# Antibody Fv variants against a Devosiaceae DUF3572 protein

The target was a DUF3572 domain-containing protein from Devosiaceae.

Target sequence: MGSALHLRDTLENNAQSLADLCLGYLAENPEELARFMDHAGYDPAALRGAVGSRHLATGLIDYFASNETILLALCANAGIRPEEFMRVWQRLNPAG

Starting Fv, numbered sequentially along each chain: VH: EVQLVQSGAEVKKPGSSVKVSCKASGGNFLFDYFSWVRQAPGQGLEWMGGIFLILDHINYAQKFQGRVTITADESTSTAYMELSSLRSEDTAVYYCARILRDGTNELSWGQGTLVTVSS VL: NFMLTQPHSVSESPGKTVTISCTRSSGRIGRSYIYWYQQRPGSAPTTVIYRDTYRQSGVPDRFSGSIDSSSNSASLTISGLKTEDEADYYCQSFKILEGPGVFGGGTKLTVL

Here is the predicted structure of the unmutated complex.
Amino acid sequence: MGSALHLRDTLENNAQSLADLCLGYLAENPEELARFMDHAGYDPAALRGAVGSRHLATGLIDYFASNETILLALCANAGIRPEEFMRVWQRLNPAG
Amino acid sequence: EVQLVQSGAEVKKPGSSVKVSCKASGGNFLFDYFSWVRQAPGQGLEWMGGIFLILDHINYAQKFQGRVTITADESTSTAYMELSSLRSEDTAVYYCARILRDGTNELSWGQGTLVTVSS
Amino acid sequence: NFMLTQPHSVSESPGKTVTISCTRSSGRIGRSYIYWYQQRPGSAPTTVIYRDTYRQSGVPDRFSGSIDSSSNSASLTISGLKTEDEADYYCQSFKILEGPGVFGGGTKLTVL
Repeated sequence: MGSALHLRDTLENNAQSLADLCLGYLAENPEELARFMDHAGYDPAALRGAVGSRHLATGLIDYFASNETILLALCANAGIRPEEFMRVWQRLNPAG
Repeated sequence: EVQLVQSGAEVKKPGSSVKVSCKASGGNFLFDYFSWVRQAPGQGLEWMGGIFLILDHINYAQKFQGRVTITADESTSTAYMELSSLRSEDTAVYYCARILRDGTNELSWGQGTLVTVSS
Repeated sequence: NFMLTQPHSVSESPGKTVTISCTRSSGRIGRSYIYWYQQRPGSAPTTVIYRDTYRQSGVPDRFSGSIDSSSNSASLTISGLKTEDEADYYCQSFKILEGPGVFGGGTKLTVL
């Protein structure tokens, strides 16, 4: 598999692609999923309703960007470079 | 201590539907992943689909898309698989499998449910 | 879509070591997790290895799982073979939220 990020995709599409990878990692790591839900204030119903939303995508990307251990694990598993992830995060957070 | 108990054997006519249940005990049902697997007589294991309950996220094998429906009932800790438009080649033992989310990520199997479709 | 290929049968003598391969036809073997199941005649499968290399509780340490990226394959290795190890063995590839969950065709292990 090549990178999940493509030069022709919009920031929105790249952000959603990263969010999908983040959510996949959390599905495989349930203690971390529970920690994310606590951190971001989601109960199960709210999380289900938020899947695919920009708000959840931004929250997932922020969570991983601020947690180097899981960021590196996600990137290694997905075959993407951490700097590619952080570039998307930075574009979502330009006031930086 | 963690168990999956499936509903009993069924005999069905071609064109009908069957709904197999899989009652889970122990663990954290909401965080668990359930999959459905079948095995025709003398054949190998065949994945039908699965559900990650907390996200209500369902994937189906392409072969069964349109004929299979996977659901779960959190209040009874029971997963379900319904297969419609039954044919004789759907005769098989149907298994549920559960990935436990108690920190081990171990995978448990139900005892199997024989579904016989008589032509 | 991809396939997982296993040898149809393998055999080996008690006390010896056998390796059962599981080769992925397209895409990287490491993109998903590999599970190994044992099935004795007339019984439901039981899990031997989960998530590539971890032994299910109750499984003897003579069972081990491994991934070889260069051959794009997974392997189940059983050392110190016992007659009770005679069974069908299946590999499966899947990852929660990512389809499809693909089974290998199964390997009949005979202990002679």

All structures and effects on binding were computed rather than measured.

## The contacts around target Ala27 and the light-chain rim

Trial 1 combined heavy-chain Phe52Val with light-chain Ile96Phe: by prediction, a far worse binder than the start. Heavy-chain Phe52 had rested against target Ala27 and Leu33, while light-chain Ile96 had covered target Ala27 and Glu28 and made a backbone hydrogen bond to the latter. The variant could not be placed reliably on the target. Shrinking one side chain and enlarging the other may have spoiled their shared fit around Ala27.

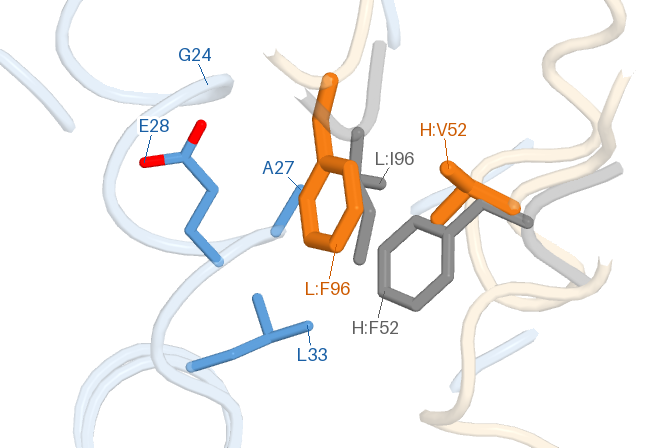
Light-chain Ile96Phe and heavy-chain Phe52Val, with old side chains gray, new ones orange, and target Gly24, Ala27, Glu28 and Leu33 blue. In every panel, a dashed line is a polar contact in that particular model; the discussion ignores those that don't recur across predictions.

For the light-chain Arg28Met variant of trial 2, the interface was predicted to bind about as well as before. Neither side chain kept a steady hold on the target, which probably explains why losing the charge mattered little. The start remained the running best.

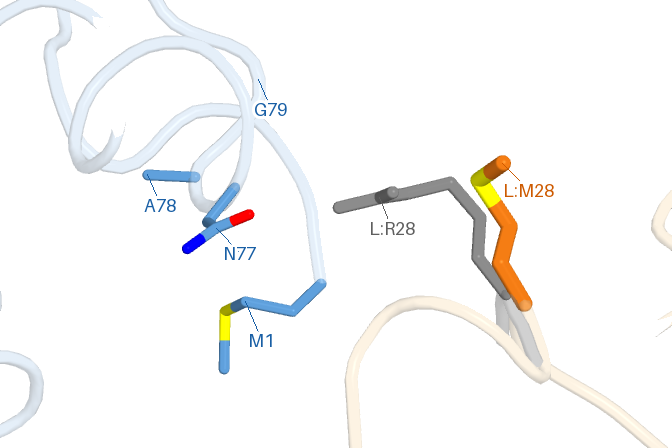
Light-chain Arg28Met, shown with target Met1, Asn77, Ala78 and Gly79.

## The heavy-chain loops and the target's nonpolar surface

Introducing heavy-chain Tyr33His, Ile54Val and Leu100Ala in trial 3 gave tighter predicted binding. Valine, though smaller, preserved isoleucine's contacts with target Met37 and Pro44 and its backbone hydrogen bond to target Arg48. Heavy-chain positions 33 and 100 had no consistent target contact before or after, so these contacts did not explain the gain. All three swaps were carried forward in the new running best.

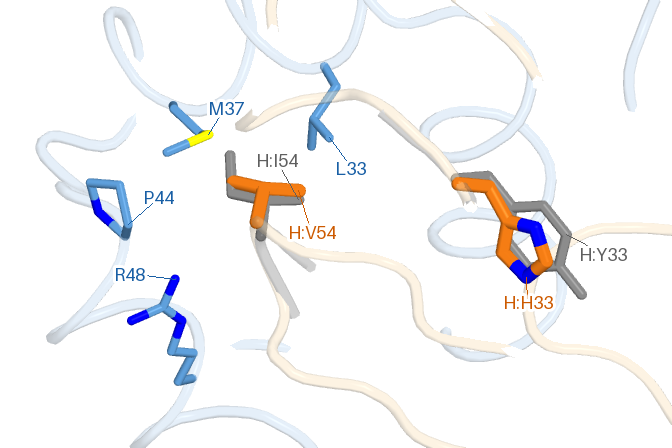
Heavy-chain Ile54Val and Tyr33His, shown with target Leu33, Met37, Pro44 and Arg48.

Trial 4 paired heavy-chain Leu30Trp and Val54Asp: a far worse predicted binder than the running best. Both old side chains had touched target Pro44, and the valine had also met target Met37. No dependable arrangement emerged for the variant. Burying a charged aspartate on this nonpolar patch would probably be costly, though the bulky tryptophan may have contributed.

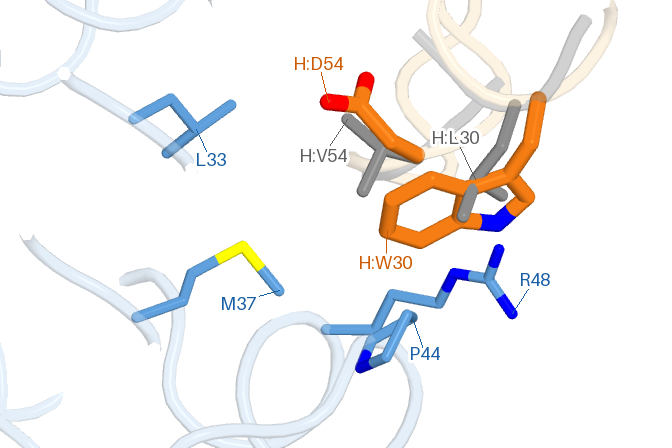
Heavy-chain Val54Asp and Leu30Trp laid onto the earlier design's pose, with target Leu33, Met37, Pro44 and Arg48.

For the heavy-chain Phe52Met and Leu55Lys variant of trial 5, the interface was computed to bind far worse. The leucine had nestled against target Leu23 and Leu47, and the phenylalanine against target Ala27 and Leu33. The variant's placement was uncertain. A lysine would be poorly suited to a site between leucines, but its effect could not be separated from the loss of the aromatic ring.

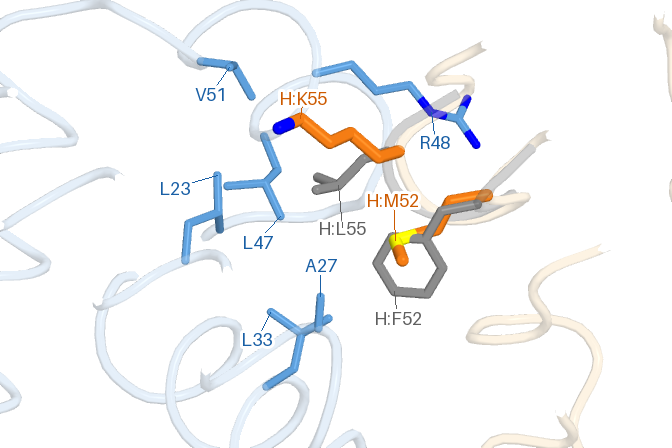
Heavy-chain Leu55Lys and Phe52Met laid onto the earlier design's pose, with target residues including Leu23, Ala27, Leu33 and Leu47.

## The surface from target Glu28 to Pro44

Trial 6 introduced heavy-chain His57Leu with light-chain Arg28Asn and Tyr33Asn, and predicted binding became far looser. In the running best, light-chain Arg28 had come to form a hydrogen bond with the backbone of target Asn77, which asparagine lost. Light-chain position 33 traded packing against target Glu28 for a hydrogen bond, while heavy-chain position 57 still had no regular partner.

Elsewhere, heavy-chain Asn105 reached target Pro30, but heavy-chain Phe52 and Val54 lost target Leu33 and Met37, respectively. The new contacts apparently did not make up for those lost.

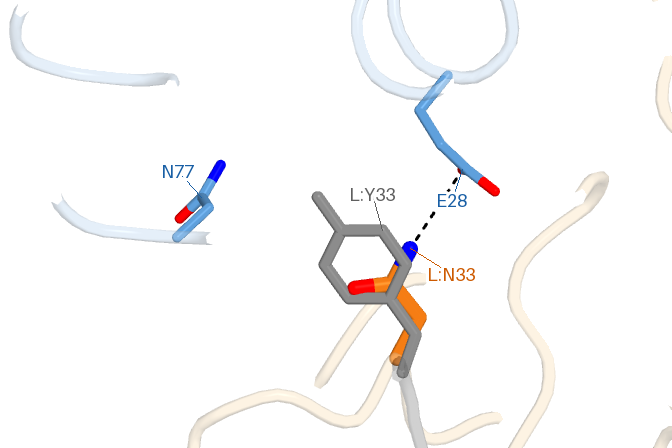
Light-chain Tyr33Asn, shown with target Glu28 and Asn77.

Trial 7 joined heavy-chain Leu30Trp and Phe52Tyr: as modelled, a far worse binder. Tryptophan kept leucine's contact with target Pro44 and extended to target Ala45 and Arg48. Tyrosine, however, held target Ala27 without Leu33, and heavy-chain Val54 lost target Met37. The same losses had appeared in trial 6, suggesting that covering these nonpolar residues mattered more than extra reach.

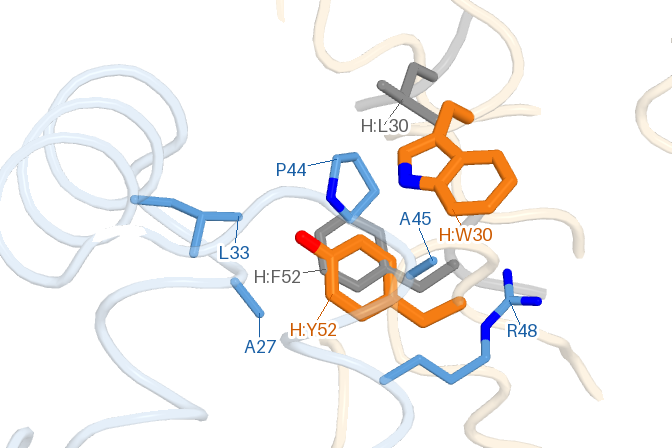
Heavy-chain Leu30Trp and Phe52Tyr, shown with target Ala27, Leu33, Pro44, Ala45 and Arg48.

For trial 8's variant, heavy-chain Phe31Met and Arg101Tyr with light-chain Lys95Tyr, the interface was expected to bind far worse. The phenylalanine had spanned target Pro30, Leu33 and Met37. The arginine had touched target Pro30 and hydrogen-bonded to the backbone of target Ala27, and the lysine had lain along target Glu28. Without a trustworthy structure for the variant, the decline could not be traced to any one swap.

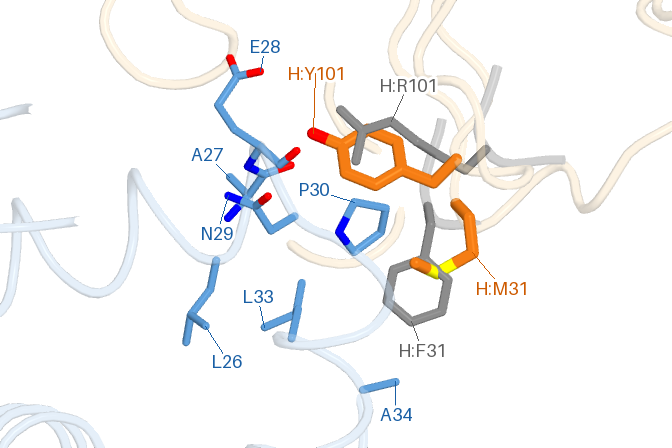
Heavy-chain Arg101Tyr and Phe31Met laid onto the earlier design's pose, with target residues including Ala27, Pro30, Leu33 and Ala34.

## CDR-L3 and CDR-H2 around target Ala27 and Glu28

Introducing light-chain Ile96Ser alone in trial 9 led to far looser predicted binding. Serine kept the backbone hydrogen bond to target Glu28 and added one through its side chain, but gave up isoleucine's packing against target Ala27 and Glu28. This isolated swap suggested that nonpolar bulk was worth much more here than an added polar bond.

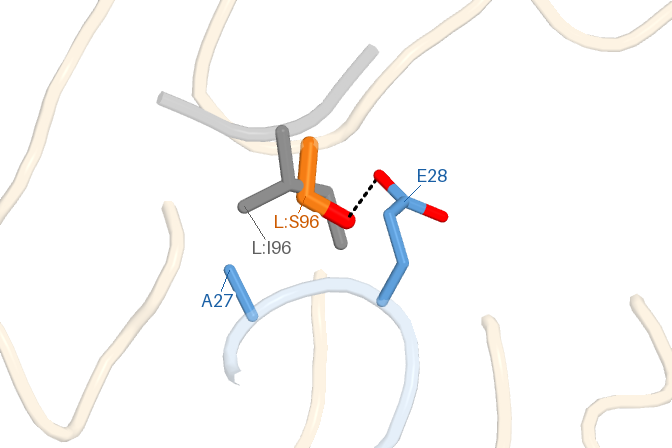
Light-chain Ile96Ser, shown with target Ala27 and Glu28.

Trial 10 combined light-chain Ile96Tyr and Leu97Ser: a far worse binder in the prediction. The isoleucine had covered target Ala27 and Glu28, and the leucine target Leu23 and Ala27. The variant found no well-defined position. Tyrosine may have crowded its site, and serine may have been too small and polar to replace leucine.

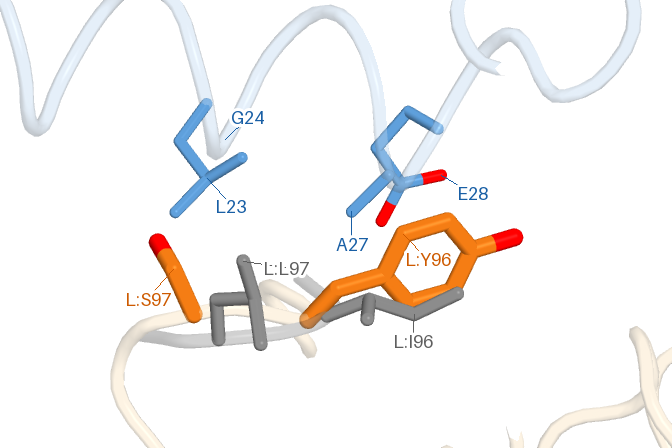
Light-chain Ile96Tyr and Leu97Ser laid onto the earlier design's pose, with target Leu23, Gly24, Ala27 and Glu28.

For trial 11's variant, heavy-chain Phe52Gln with light-chain Arg28Leu and Ile96Leu, the interface was predicted to bind far worse. The old residues had together engaged target Ala27, Glu28, Leu33 and Asn77, and the new contacts could not be established. A polar glutamine facing target Leu33 was one plausible cause, so this trial did not settle whether leucine could serve at light-chain position 96.

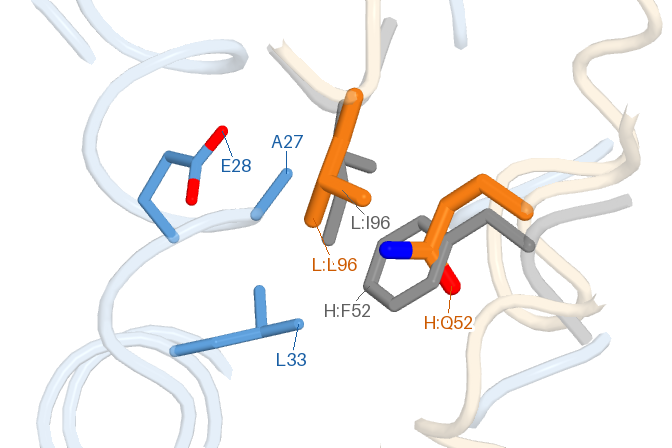
Light-chain Ile96Leu and heavy-chain Phe52Gln, shown with target Ala27, Glu28 and Leu33.

Trial 12 introduced heavy-chain Phe52Val and light-chain Lys95Tyr, and computed binding was far looser. The complex was too uncertain to read. Valine may have been too short to bridge target Ala27 and Leu33 as phenylalanine had, while tyrosine removed a positive charge beside target Glu28. The trial 3 design remained the running best.

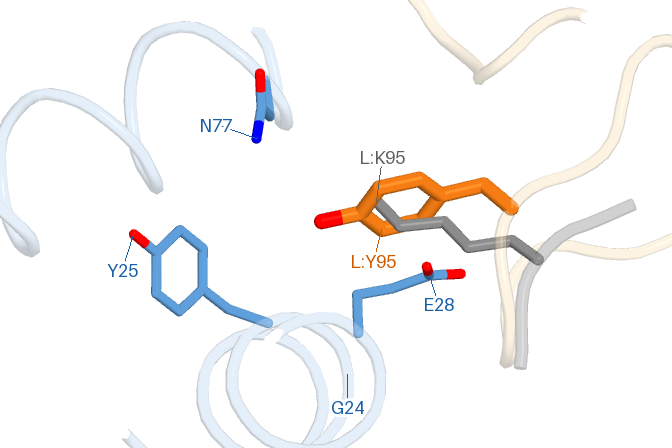
Light-chain Lys95Tyr, shown with target Gly24, Tyr25, Glu28 and Asn77.

Trial 13 paired heavy-chain Leu53Pro with light-chain Lys95Arg: by prediction, a better binder. Proline preserved the backbone hydrogen bond to target Arg48. Arginine kept lysine's charge and its contact with target Glu28, and added a hydrogen bond to target Asn77. That extra reach may have helped, as may a loop stiffened by proline, but neither swap was tested alone. Both entered the running best.

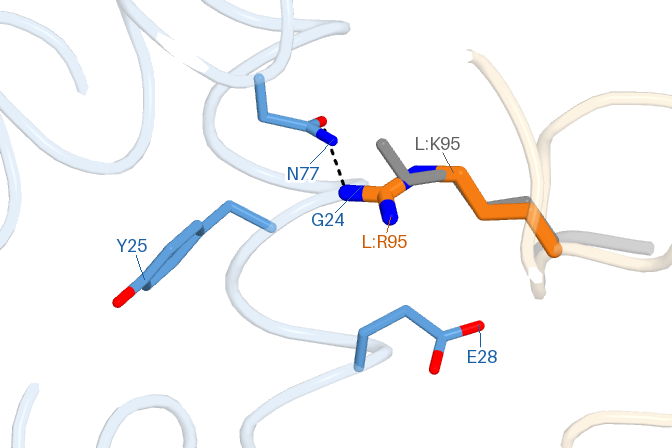
Light-chain Lys95Arg, shown with target Gly24, Tyr25, Glu28 and Asn77.

## CDR-H1 and CDR-H3 around target Pro30

For the heavy-chain Phe31Leu and Asn105Tyr variant of trial 14, the modelled interface bound far worse. Tyrosine settled against target Pro30, which asparagine had only grazed. Leucine kept target Met37 but exchanged target Pro30 and Leu33 for Pro44.

The binder also shifted. Heavy-chain Leu30 gained target Ala45 and Arg48, and heavy-chain Phe52 lost target Leu33. Heavy-chain Val54 moved from target Pro44 to Leu47 and lost its backbone bond to target Arg48. Uncovering Leu33 may again have been part of the cost.

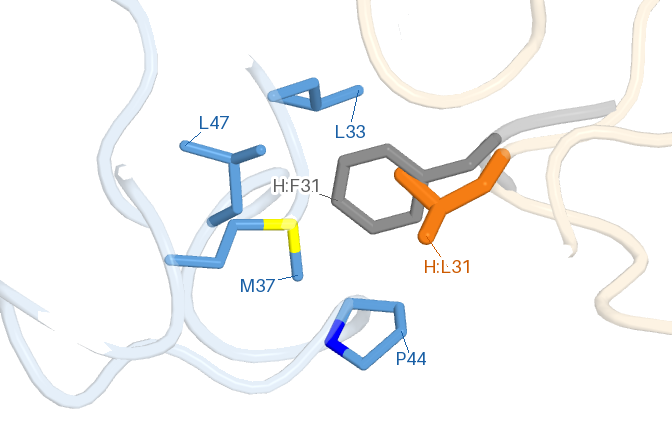
Heavy-chain Phe31Leu, with the old binder laid onto the new pose beside target Leu33, Met37, Pro44 and Leu47.

Introducing heavy-chain Arg101Ser in trial 15 gave tighter predicted binding, and the swap was kept. Serine still touched target Pro30 but lost arginine's hydrogen bond to the backbone of target Ala27, and light-chain Arg95 lost its bond to target Asn77. In return, heavy-chain Phe31 gained target Ala34, and light-chain Arg51 added packing against target Glu28. The smaller side chain may have let its neighbours settle closer.

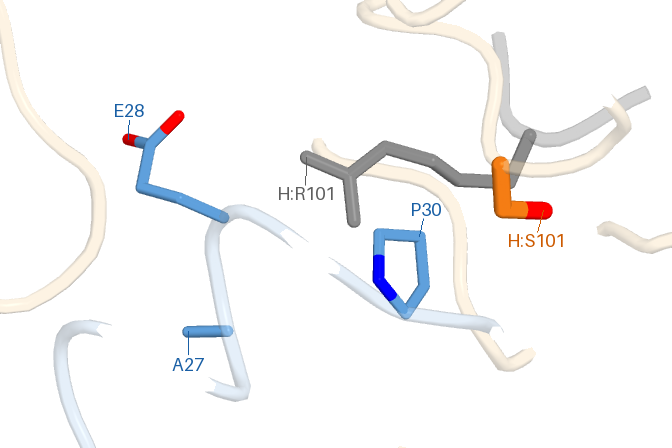
Heavy-chain Arg101Ser, shown with target Ala27, Glu28 and Pro30.

## The interface as a whole

The trial 15 design was the overall best, with a confidently modelled interface and far better predicted binding than the start. It carried heavy-chain Tyr33His, Leu53Pro, Ile54Val, Leu100Ala and Arg101Ser, plus light-chain Lys95Arg.

Final Fv: VH: EVQLVQSGAEVKKPGSSVKVSCKASGGNFLFDHFSWVRQAPGQGLEWMGGIFPVLDHINYAQKFQGRVTITADESTSTAYMELSSLRSEDTAVYYCARIASDGTNELSWGQGTLVTVSS VL: NFMLTQPHSVSESPGKTVTISCTRSSGRIGRSYIYWYQQRPGSAPTTVIYRDTYRQSGVPDRFSGSIDSSSNSASLTISGLKTEDEADYYCQSFRILEGPGVFGGGTKLTVL

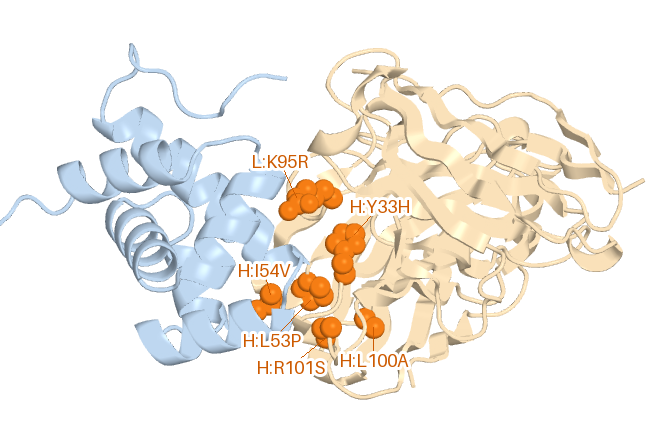
The whole final complex, with the target pale blue, the binder pale orange and side chains that differ from the start as orange spheres.

The predictions favored close nonpolar cover of target Leu23, Ala27, Leu33 and Met37. That came from phenylalanines at heavy-chain positions 31 and 52, with aliphatic side chains at heavy-chain 54 and 55 and light-chain 96 and 97. Light-chain Ile96 had the most direct support. Every variant replacing heavy-chain Phe52 fared far worse, though always alongside other swaps.

Around target Glu28, the favored design kept light-chain Tyr33, a salt bridge from light-chain Arg51 and a positive side chain at light-chain 95. It held target Arg48 through backbone bonds from heavy-chain 53 and 54, and serine outperformed arginine at heavy-chain 101. The predictions argued against putting charge on the nonpolar patches, adding bulky rings at the expense of contact with target Leu33, and trading close packing for a hydrogen bond.